# Self-Study: Binder Mutations Against an NTF2-Family Protein

The target is a nuclear transport factor 2 family protein from a Rhodospirillales bacterium.

Target sequence: MQPNSSESAGDRYLAVLENLTANTLDRLDLVTASDVHFRDPFNDVRGRAAVRRVFERMFDDVADLRFRVVHAACSSDQGLALWHFSGRLRHVRNAPIEIDGVAHLCFNSDGAVTSHTDYWDPSGPVYAKVPILGSLVRLAKRRLAVTAER

Starting binder, a minibinder: SARVYRLRSRAQERAFRRAADLLRRSDGGRVSSDELLDFLREAREEGLNPAAVDEAERLVERRGKENPDEFWSATELVDLFLDILSKNDDSS

A model of the two together, with the target as the first chain:
């Protein structure tokens, strides 16, 4: 290991994500562009403040949240990361969830994330853990979404 | 840093961009077997990790035969792609 090698933009961003807690969400500002675009199955938001609110709700809704990057590949302007997420859904009687997903990342020339898109399927891992059919999952999906402009 | 593979060649960069484009075009990150086979054939043409590509092609062909209407997930696509990039680089 070289003692003075620089980390890439992808390394920096993914390390911030792995070490986030509800109390450290302002660290996202260090690694994101001011106009960062975040998308996942429930969210489509722009700007650091909106992204922070998405993560705030995530920590509010999921107890014992753990996020790990399993593997990733990065270039100077993009990244693809395979990640694993686990925790317990507070509003569904602390039901355990485990999710595998993908992050597609774009970086600007300063190495800040301009775009973060998560791909994952909420129906498989959640439905398998909750035997009551779709109604509870549909309700949980609505509660997890950042669509509060209505 | 060992978890994050840095792309080292134009061939790898092109394969990465094709994987990312496939994710964007596939409604919600779902990929057909035909699309995945096309991606793997392009990776083979560029010489990326032939053993991993051969193994992935056999798996995709078998599953596509057994389950012709089933899609591949974003995680399955990216896992196959990352495996192709990194298996010959465990010494790097």
């Amino acid at each position: 290991m070289q003692p003075n090698s620089s980390e890439s933009a992808g390394d920096r961003y993914l390390a911030v994500l792995e070490n986030l807690t509800a109390n450290t969400l302002d660290r996202l500002d260090l690694v994101t562009a001011s106009d960062v675009h975040f998308r996942d199955p429930f969210n489509d938001v722009r700007g650091r403040a909106a992204v922070r609110r998405v993560f705030e709700r995530m920590f509010d809704d999921v107890a014992d949240l753990r996020f790990r990057v399993v593997h990733a590949a990065c270039s100077s302007d993009q990244g693809l990361a395979l990640w694993h997420f686990s925790g317990r859904l507070r509003h569904v009687r602390n039901a355990p969830i485990e999710i595998d997903g993908v992050a597609h990342l774009c970086f600007n020339s300063d190495g800040a994330v301009t775009s973060h898109t998560d791909y994952w399927d909420p129906s498989g891992p959640v439905y398998a853990k909750v035997p009551i059919l779709g109604s509870l999952v549909r309700l949980a999906k609505r509660r997890l979404a950042v669509t509060a402009e209505r | 840093s060992a978890r994050v593979y840095r792309l080292r060649s134009r061939a790898q960069e092109r394969a990465f961009r094709r994987a990312a484009d496939l994710l964007r075009r596939s409604d919600g990150g779902r990929v057909s077997s035909d699309e995945l086979l096309d991606f793997l054939r392009e990776a083979r043409e560029e010489g990326l990790n032939p053993a991993a590509v051969d193994e992935a092609e056999r798996l995709v062909e078998r599953r596509g035969k057994e389950n012709p209407d089933e899609f591949w997930s974003a995680t399955e696509l990216v896992d196959l792609f990352l495996d192709i990039l990194s298996k010959n680089d465990d010494s790097s």

Every structure and binding outcome below is a computational estimate; none has been measured in a laboratory.

## S1G/R3K/N49D

Q: Three loop residues of the binder change. Ser1 and Asn49 have no steady contact with the target, while Arg3 pairs backbone to backbone with the target's Ala72. Does S1G/R3K/N49D weaken or strengthen predicted binding to the target?

A: Neither; the prediction is steady, and the starting design remains the running best. Lys3 keeps the backbone pairing with Ala72, and Gly1 and Asp49 still touch nothing steadily. That pairing doesn't depend on the side chain, which probably explains the small effect.

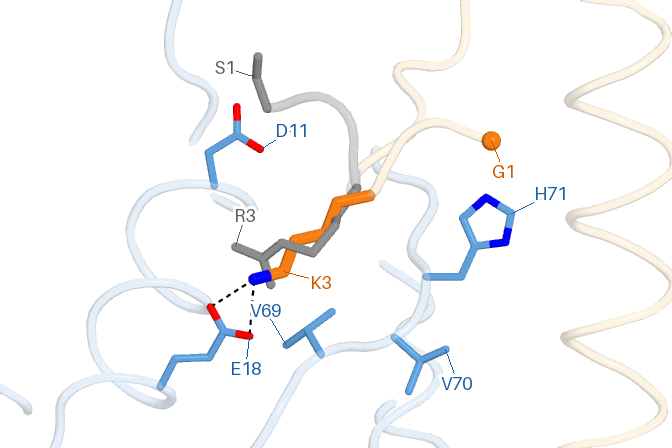
Binder mutations R3K and S1G near target residues Asp11, Glu18, Val69, Val70 and His71, with old side chains gray, new ones orange and the target blue. Throughout, dashed lines are the polar contacts of just the one model drawn; the text follows the consensus of the predictions, so the two can differ.

## V4I/T75A

Q: Val4, on the binder's first strand, packs against the target's Asp11, Ala72 and Cys74. Thr75, on helix 4, packs against Leu82, Asp100, Gly101 and Val102. Say we engineer V4I/T75A into the binder. Gain, loss, or no real change in predicted binding?

A: Loss, and a large one; the running best stays. The model no longer places this candidate confidently on the target, so there are no new contacts to read. Ala75 is smaller than Thr and may leave its pocket underfilled, but the pair was tested together.

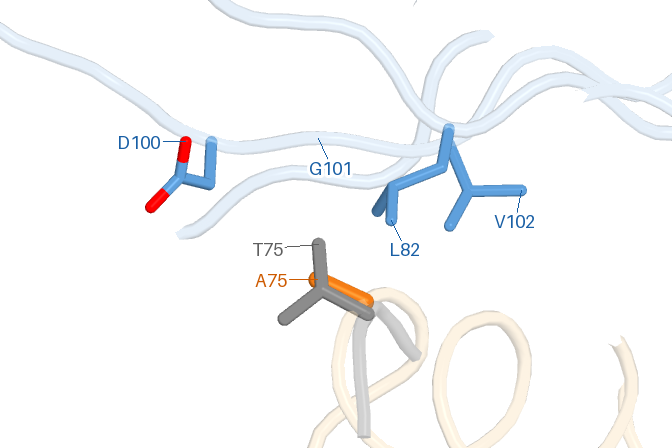
T75A, with the variant laid onto the earlier design's pose, near target residues Leu82, Asp100, Gly101 and Val102.

## F16W/A20D

Q: Both residues sit on the binder's helix 1. Phe16 packs against the target's Ala73, Gln78, Gly79 and Leu80, and Ala20 against His104. Does F16W/A20D hurt the binder's predicted binding?

A: Yes, badly, so the running best is unchanged. Trp16 loses Ala73 but keeps its other three neighbors. Asp20 still packs on His104 and adds a hydrogen bond to it. Elsewhere, the binder's Thr75 loses Val102. Trp's extra bulk may fit poorly, though the contacts don't account for so large a drop.

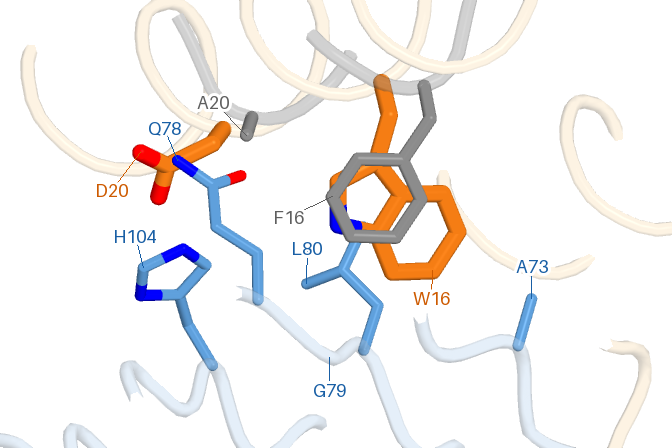
F16W and A20D near target residues Ala73, Gln78, Gly79, Leu80 and His104.

## S1D/L7M

Q: Ser1 has no steady target contact. Leu7, also in a loop, pairs through its backbone with the target's Cys74 and packs against the same residue. Does the S1D/L7M variant weaken or strengthen the predicted association of the binder with the target?

A: Strengthens it, and this candidate becomes the running best. Met7 keeps the backbone pairing while its side chain now packs on Ala73 and Ser75. The binder's Phe16 also picks up Cys74. Asp1 touches nothing steadily. Met's longer, unbranched side chain may simply reach more of the surface, though Asp1 can't be ruled out as a contributor.

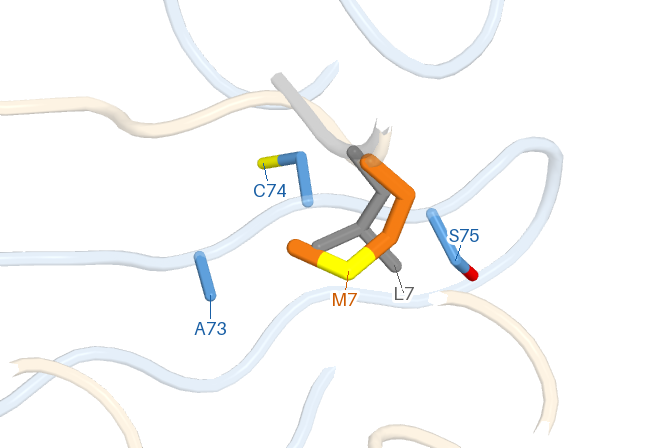
L7M near target residues Ala73, Cys74 and Ser75.

## R3Q/S9N/T75V

Q: In the running best, Arg3 forms a salt bridge with the target's Glu18, a side-chain hydrogen bond to the backbone of Val69, and backbone pairing with Ala72. Ser9, in a loop, has no steady contact. Thr75 packs on Leu82, Asp100, Gly101 and Val102. R3Q/S9N/T75V: good idea or bad idea for predicted binding?

A: Neither, really. The prediction holds steady and the running best stays. Gln3 makes only light contact with His71 and Ala72, Asn9 makes none that is steady, and Val75 keeps all its neighbors except Val102. The binder's Val4 gains Ala73. Uncharged Gln can't replace Arg's salt bridge, so something else in the set may be compensating.

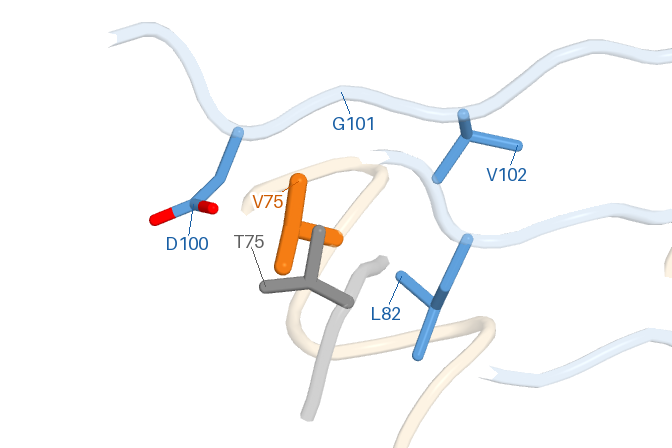
T75V near target residues Leu82, Asp100, Gly101 and Val102.

## R6K/A20S

Q: Arg6, on the first strand, forms salt bridges with the target's Glu7 and Asp11. Ala20, on helix 1, packs against His104. What's the effect of R6K/A20S on predicted binding to the target?

A: Neutral; the running best stays. Lys6 rests against Glu7 without a salt bridge, and Ser20 trades His104 for a hydrogen bond to Gln78. The binder's Val4 gains Ala73, and its Glu13 gains a hydrogen bond to the backbone of Ser76. These gains may balance the lost charge pairing.

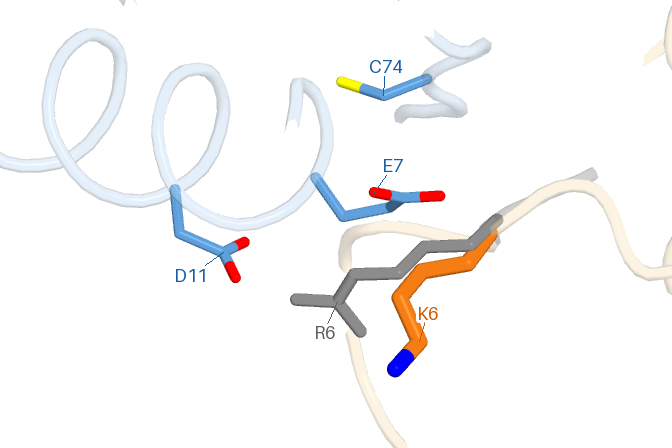
R6K near target residues Glu7, Asp11 and Cys74.

## A19P/V78Y

Q: Ala19, on helix 1, only grazes the target's Leu80. Val78, on helix 4, packs against Val102. Does A19P/V78Y weaken or strengthen predicted binding to the target?

A: Weakens it, by a large margin, and the running best stays. Yet Tyr78 gains contacts: hydrogen bonds to His71 and to the backbones of His71, Ala72 and Ala73, plus packing on His71, Ala72, Leu80, Leu82 and Val102. Pro19 still grazes Leu80. Proline disrupts helices, which may outweigh those gains, although Tyr78's bulk could also be to blame.

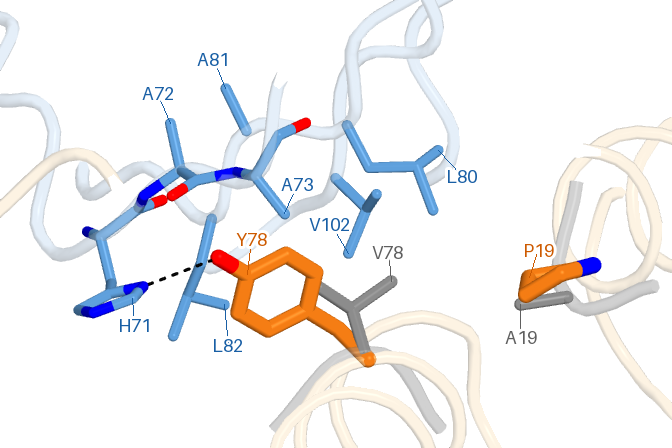
V78Y and A19P near target residues His71, Ala72, Ala73, Leu80, Ala81, Leu82 and Val102.

## A74D/L82Y

Q: Both residues are on helix 4. Ala74 packs against the target's Val102 and Tyr119, and Leu82 against His71, Ala72 and Ala73. Say we engineer A74D/L82Y into the binder. Gain, loss, or no real change in predicted binding?

A: Loss, again large; the running best stays. The binder shifts on the target. Asp74 has no steady contact, Tyr82 now meets Val102, and Arg3 loses its backbone pairing with Ala72. A charge at 74 and extra bulk at 82 both suit these nonpolar spots poorly, but their shares can't be separated.

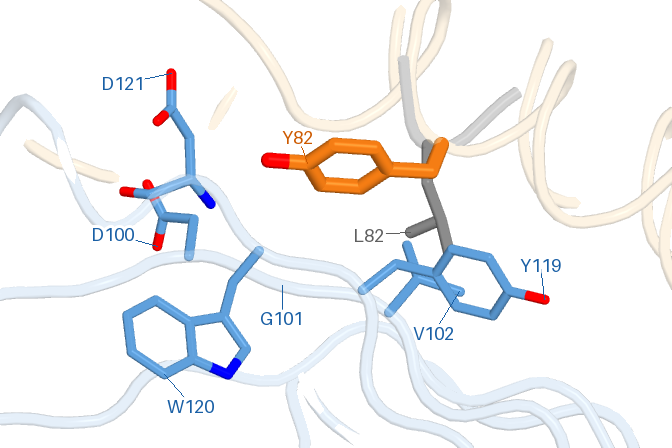
L82Y, with the old binder laid onto the new pose, near target residues Asp100, Gly101, Val102, Tyr119, Trp120 and Asp121.

## M7F/F16I

Q: Met7 packs on the target's Ala73 and Ser75 and pairs through its backbone with Cys74. Phe16 packs on a run of residues: Ala73, Cys74, Ser75, Gln78, Gly79 and Leu80. Does M7F/F16I hurt the binder's predicted binding?

A: Yes, it hurts, and the running best stays. Phe7 keeps only the backbone pairing, Ile16 keeps only Ala73, and the binder's Val4 loses Cys74. Ile is smaller than Phe and probably can't cover the same stretch, though Phe7 may share the blame.

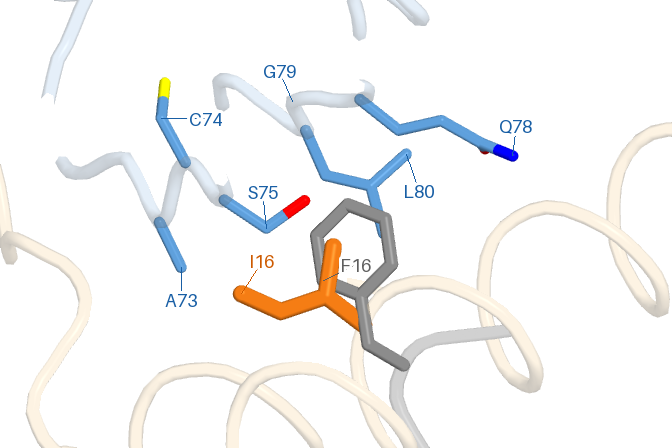
F16I near target residues Ala73, Cys74, Ser75, Gln78, Gly79 and Leu80.

## D1L/A19S

Q: Asp1 has no steady target contact, and Ala19 only grazes Leu80. Does the D1L/A19S variant weaken or strengthen the predicted association of the binder with the target?

A: Weakens it greatly, so the running best stays. Leu1 actually gains packing on the target's Leu14, Ala15 and Glu18, while Ser19 grazes Leu80 just as Ala did. The contacts don't explain this result.

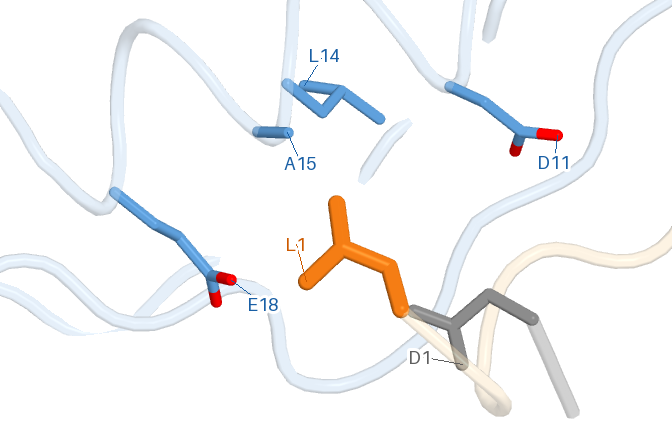
D1L near target residues Asp11, Leu14, Ala15 and Glu18.

## V4I/T75V/L82I

Q: Val4 packs on the target's Asp11, Ala72 and Cys74; Thr75 on Leu82, Asp100, Gly101 and Val102; Leu82 on His71, Ala72 and Ala73. V4I/T75V/L82I: good idea or bad idea for predicted binding?

A: Good idea: predicted affinity rises, and this becomes the running best. Ile4 and Ile82 keep every neighbor, and Val75 loses only Val102. Contacts barely change, so they don't explain the gain. Swapping Thr's polar hydroxyl for a nonpolar group may help, but no single mutation can be credited.

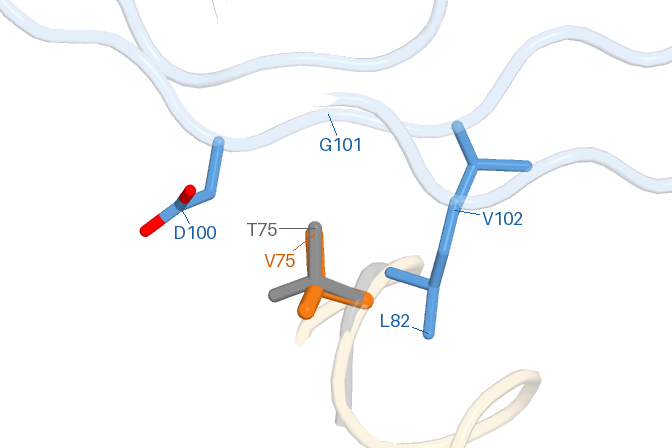
T75V near target residues Leu82, Asp100, Gly101 and Val102.

## L23F/I82Q

Q: Leu23, on helix 1, packs on the target's Tyr119 and hydrogen-bonds to it through its own backbone. Ile82 packs on His71, Ala72 and Ala73. What's the effect of L23F/I82Q on predicted binding?

A: Negative, strongly so; the running best stays. The model finds no placement it trusts, so new contacts can't be described. Gln82 puts a polar group where a nonpolar one had packed, a plausible cause, but Phe23 may matter too.

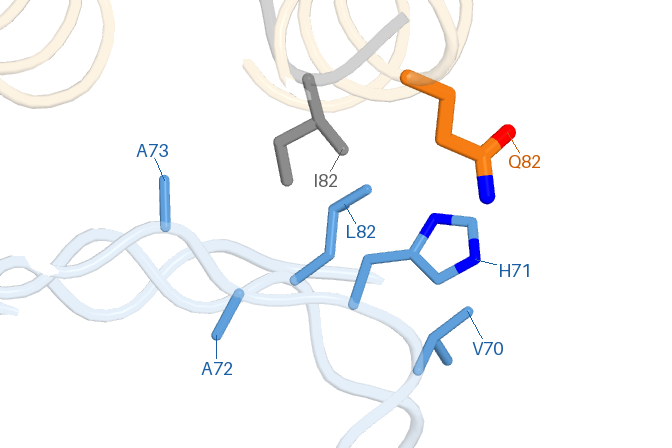
I82Q, with the variant laid onto the earlier design's pose, near target residues Val70, His71, Ala72, Ala73 and Leu82.

## R3L/A19E/I82P

Q: Arg3 holds its salt bridge with the target's Glu18, contacts Val69 and pairs with Ala72. Ala19 grazes Leu80, and Ile82 packs on His71, Ala72 and Ala73. Does R3L/A19E/I82P weaken or strengthen predicted binding to the target?

A: Weakens it drastically, and the running best stays. Once more, no reliable placement emerges. Leu3 can't form a salt bridge and Pro82 may disturb helix 4; either could contribute, as could Glu19.

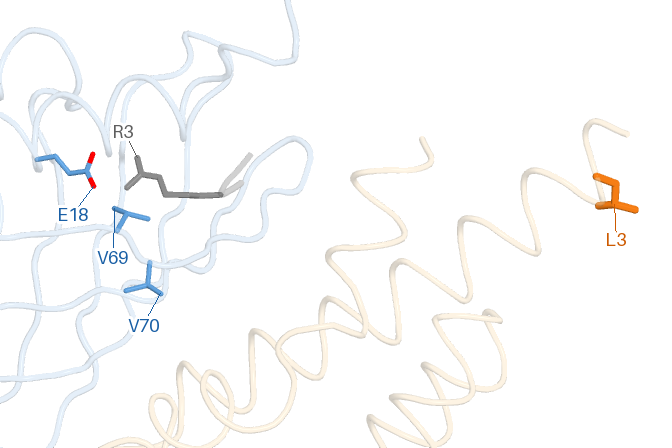
R3L, with the variant laid onto the earlier design's pose, near target residues Glu18, Val69 and Val70.

## R6E/E13D/R17E

Q: In the running best, Arg6 only brushes the target's Ser6 and Cys74. On helix 1, Glu13 packs on Ser75 and Arg17 forms a salt bridge with Asp77. Say we engineer R6E/E13D/R17E into the binder. Gain, loss, or no real change in predicted binding?

A: Loss, so the running best stays. Glu6 brushes Cys74, Asp13 barely reaches Ser75, and Glu17 hydrogen-bonds to Gln78 instead. The binder's Phe16 gains His104 but loses Ala73, Cys74 and Ser75. Reversing the charge at 17 removes the attraction to Asp77, a likely part of the cost.

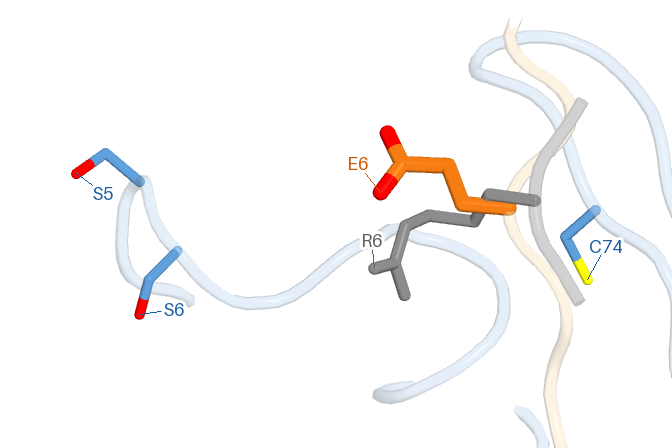
R6E near target residues Ser5, Ser6 and Cys74.

## Y5F/R10A

Q: Tyr5, on the first strand, pairs backbone to backbone with the target's Ala72 and Cys74. Arg10, on helix 1, has no steady contact. Does Y5F/R10A hurt the binder's predicted binding?

A: No, it is essentially unchanged, and the running best stays. Phe5 keeps both backbone pairings, and Ala10 remains free of the target. Tyr5's hydroxyl seems dispensable.

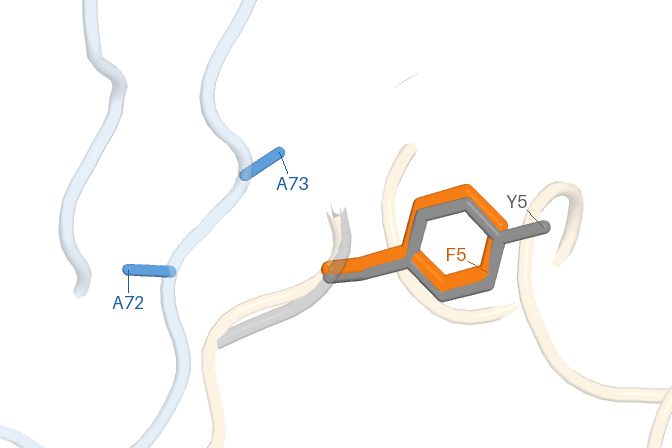
Y5F near target residues Ala72 and Ala73.

## R6S/G29E

Q: Arg6 brushes the target's Ser6 and Cys74, and Gly29, in a loop, brushes Tyr119. Does the R6S/G29E variant weaken or strengthen the predicted association of the binder with the target?

A: Weakens it; the running best stays. Ser6 still brushes Cys74, and Glu29 has no steady contact. The larger losses lie elsewhere: the binder's Phe16 drops Ala73 and Cys74 while gaining His104, and Arg3 stops packing on Val69. The harm may therefore be indirect.

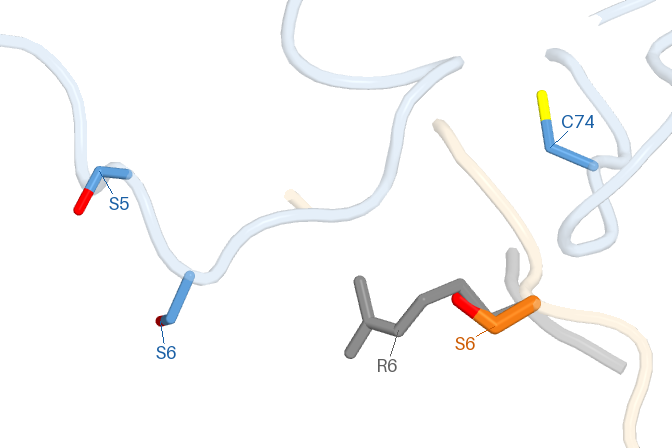
R6S near target residues Ser5, Ser6 and Cys74.

## R3K/R6I/F71L

Q: Arg3 has its salt bridge with the target's Glu18, its contacts with Val69 and its pairing with Ala72. Arg6 brushes Ser6 and Cys74, and Phe71, in a loop, touches nothing steadily. R3K/R6I/F71L: good idea or bad idea for predicted binding?

A: Bad idea; predicted binding drops and the running best stays. Lys3 retains only the backbone pairing, Ile6 brushes Ser8 and Cys74, and Leu71 stays clear. The binder's Phe16 loses Cys74 and Ser75. Losing Arg3's salt bridge probably costs something, though three mutations came together.

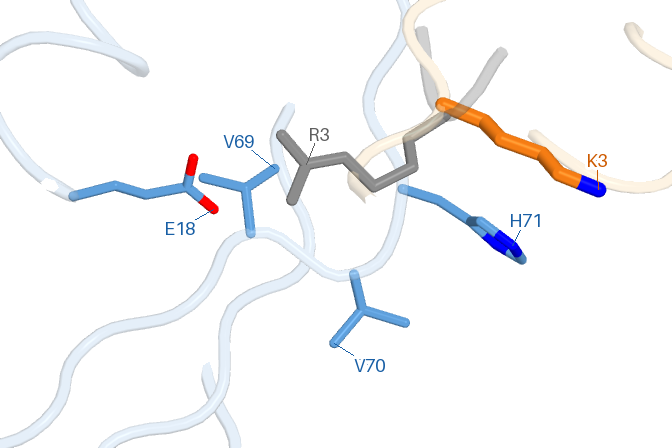
R3K near target residues Glu18, Val69, Val70 and His71.

## M7E/E13F

Q: Met7 pairs through its backbone with the target's Cys74 and packs on Ser75, where Glu13 also packs. What's the effect of M7E/E13F on predicted binding?

A: Negative, by a wide margin; the running best stands. Neither Glu7 nor Phe13 has a steady contact, and even the backbone pairing at 7 is gone. The binder's Ile4 loses Cys74 and Phe16 loses Ser75. A charge replacing nonpolar Met7 is a plausible cause, but Phe13 is not cleared.

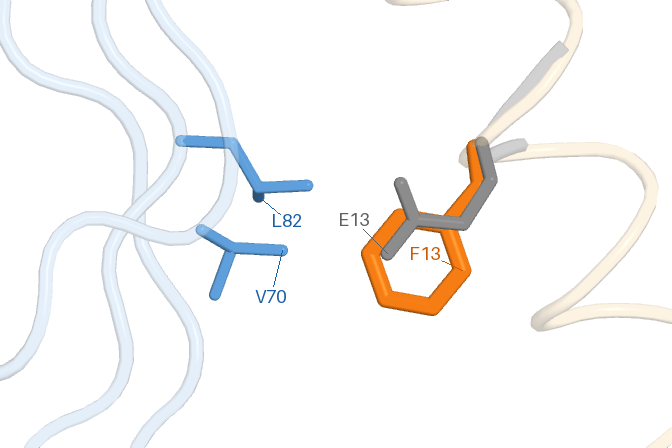
E13F, with the old binder laid onto the new pose, near target residues Val70 and Leu82.

## The final design

The overall best is the candidate that added V4I/T75V/L82I to S1D/L7M, and it is predicted to bind better than the starting design.

Final sequence: DARIYRMRSRAQERAFRRAADLLRRSDGGRVSSDELLDFLREAREEGLNPAAVDEAERLVERRGKENPDEFWSAVELVDLFIDILSKNDDSS

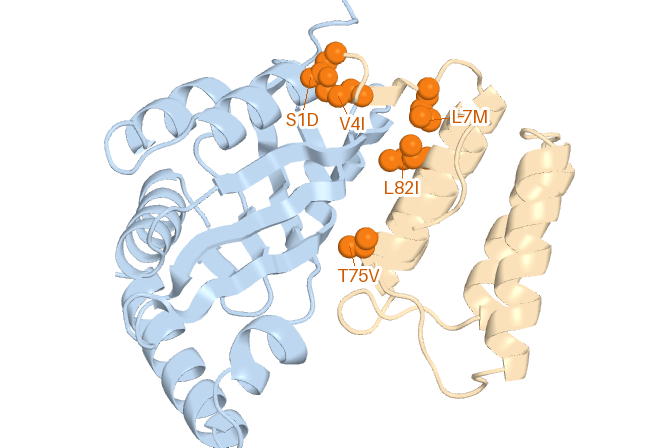
The whole final complex, target pale blue and binder pale orange, with side chains that differ from the start shown as orange spheres.

## What this target wants from a binder

The predictions favor a nonpolar core. At 16, Phe spans the target from Ala73 to Leu80, and both sets with a replacement, Trp or Ile, fared worse. At 82, Leu and Ile serve, while sets carrying Tyr, Gln or Pro collapsed. Val or Thr suits 75, and Ala there is suspect. Val and Ile both work at 4, and Met is the best seen at 7, where sets with Phe or Glu lost ground.

Around that core, Arg17 facing Asp77 looks worth keeping. Arg3 can reach Glu18, but the evidence is mixed, since sets with Gln or Lys sometimes held steady. The strand's backbone pairing with Ala72 and Cys74 deserves protection, and it survives Y5F.

The predictions also advise caution on the helices. Every set that changed Ala19 failed badly, as did those with Asp at 20 or 74, Phe at 23 or Tyr at 78, although each had partners that may share the blame. Finally, added contacts alone are no guarantee: Tyr78 and Leu1 both gained them in candidates predicted to be far weaker.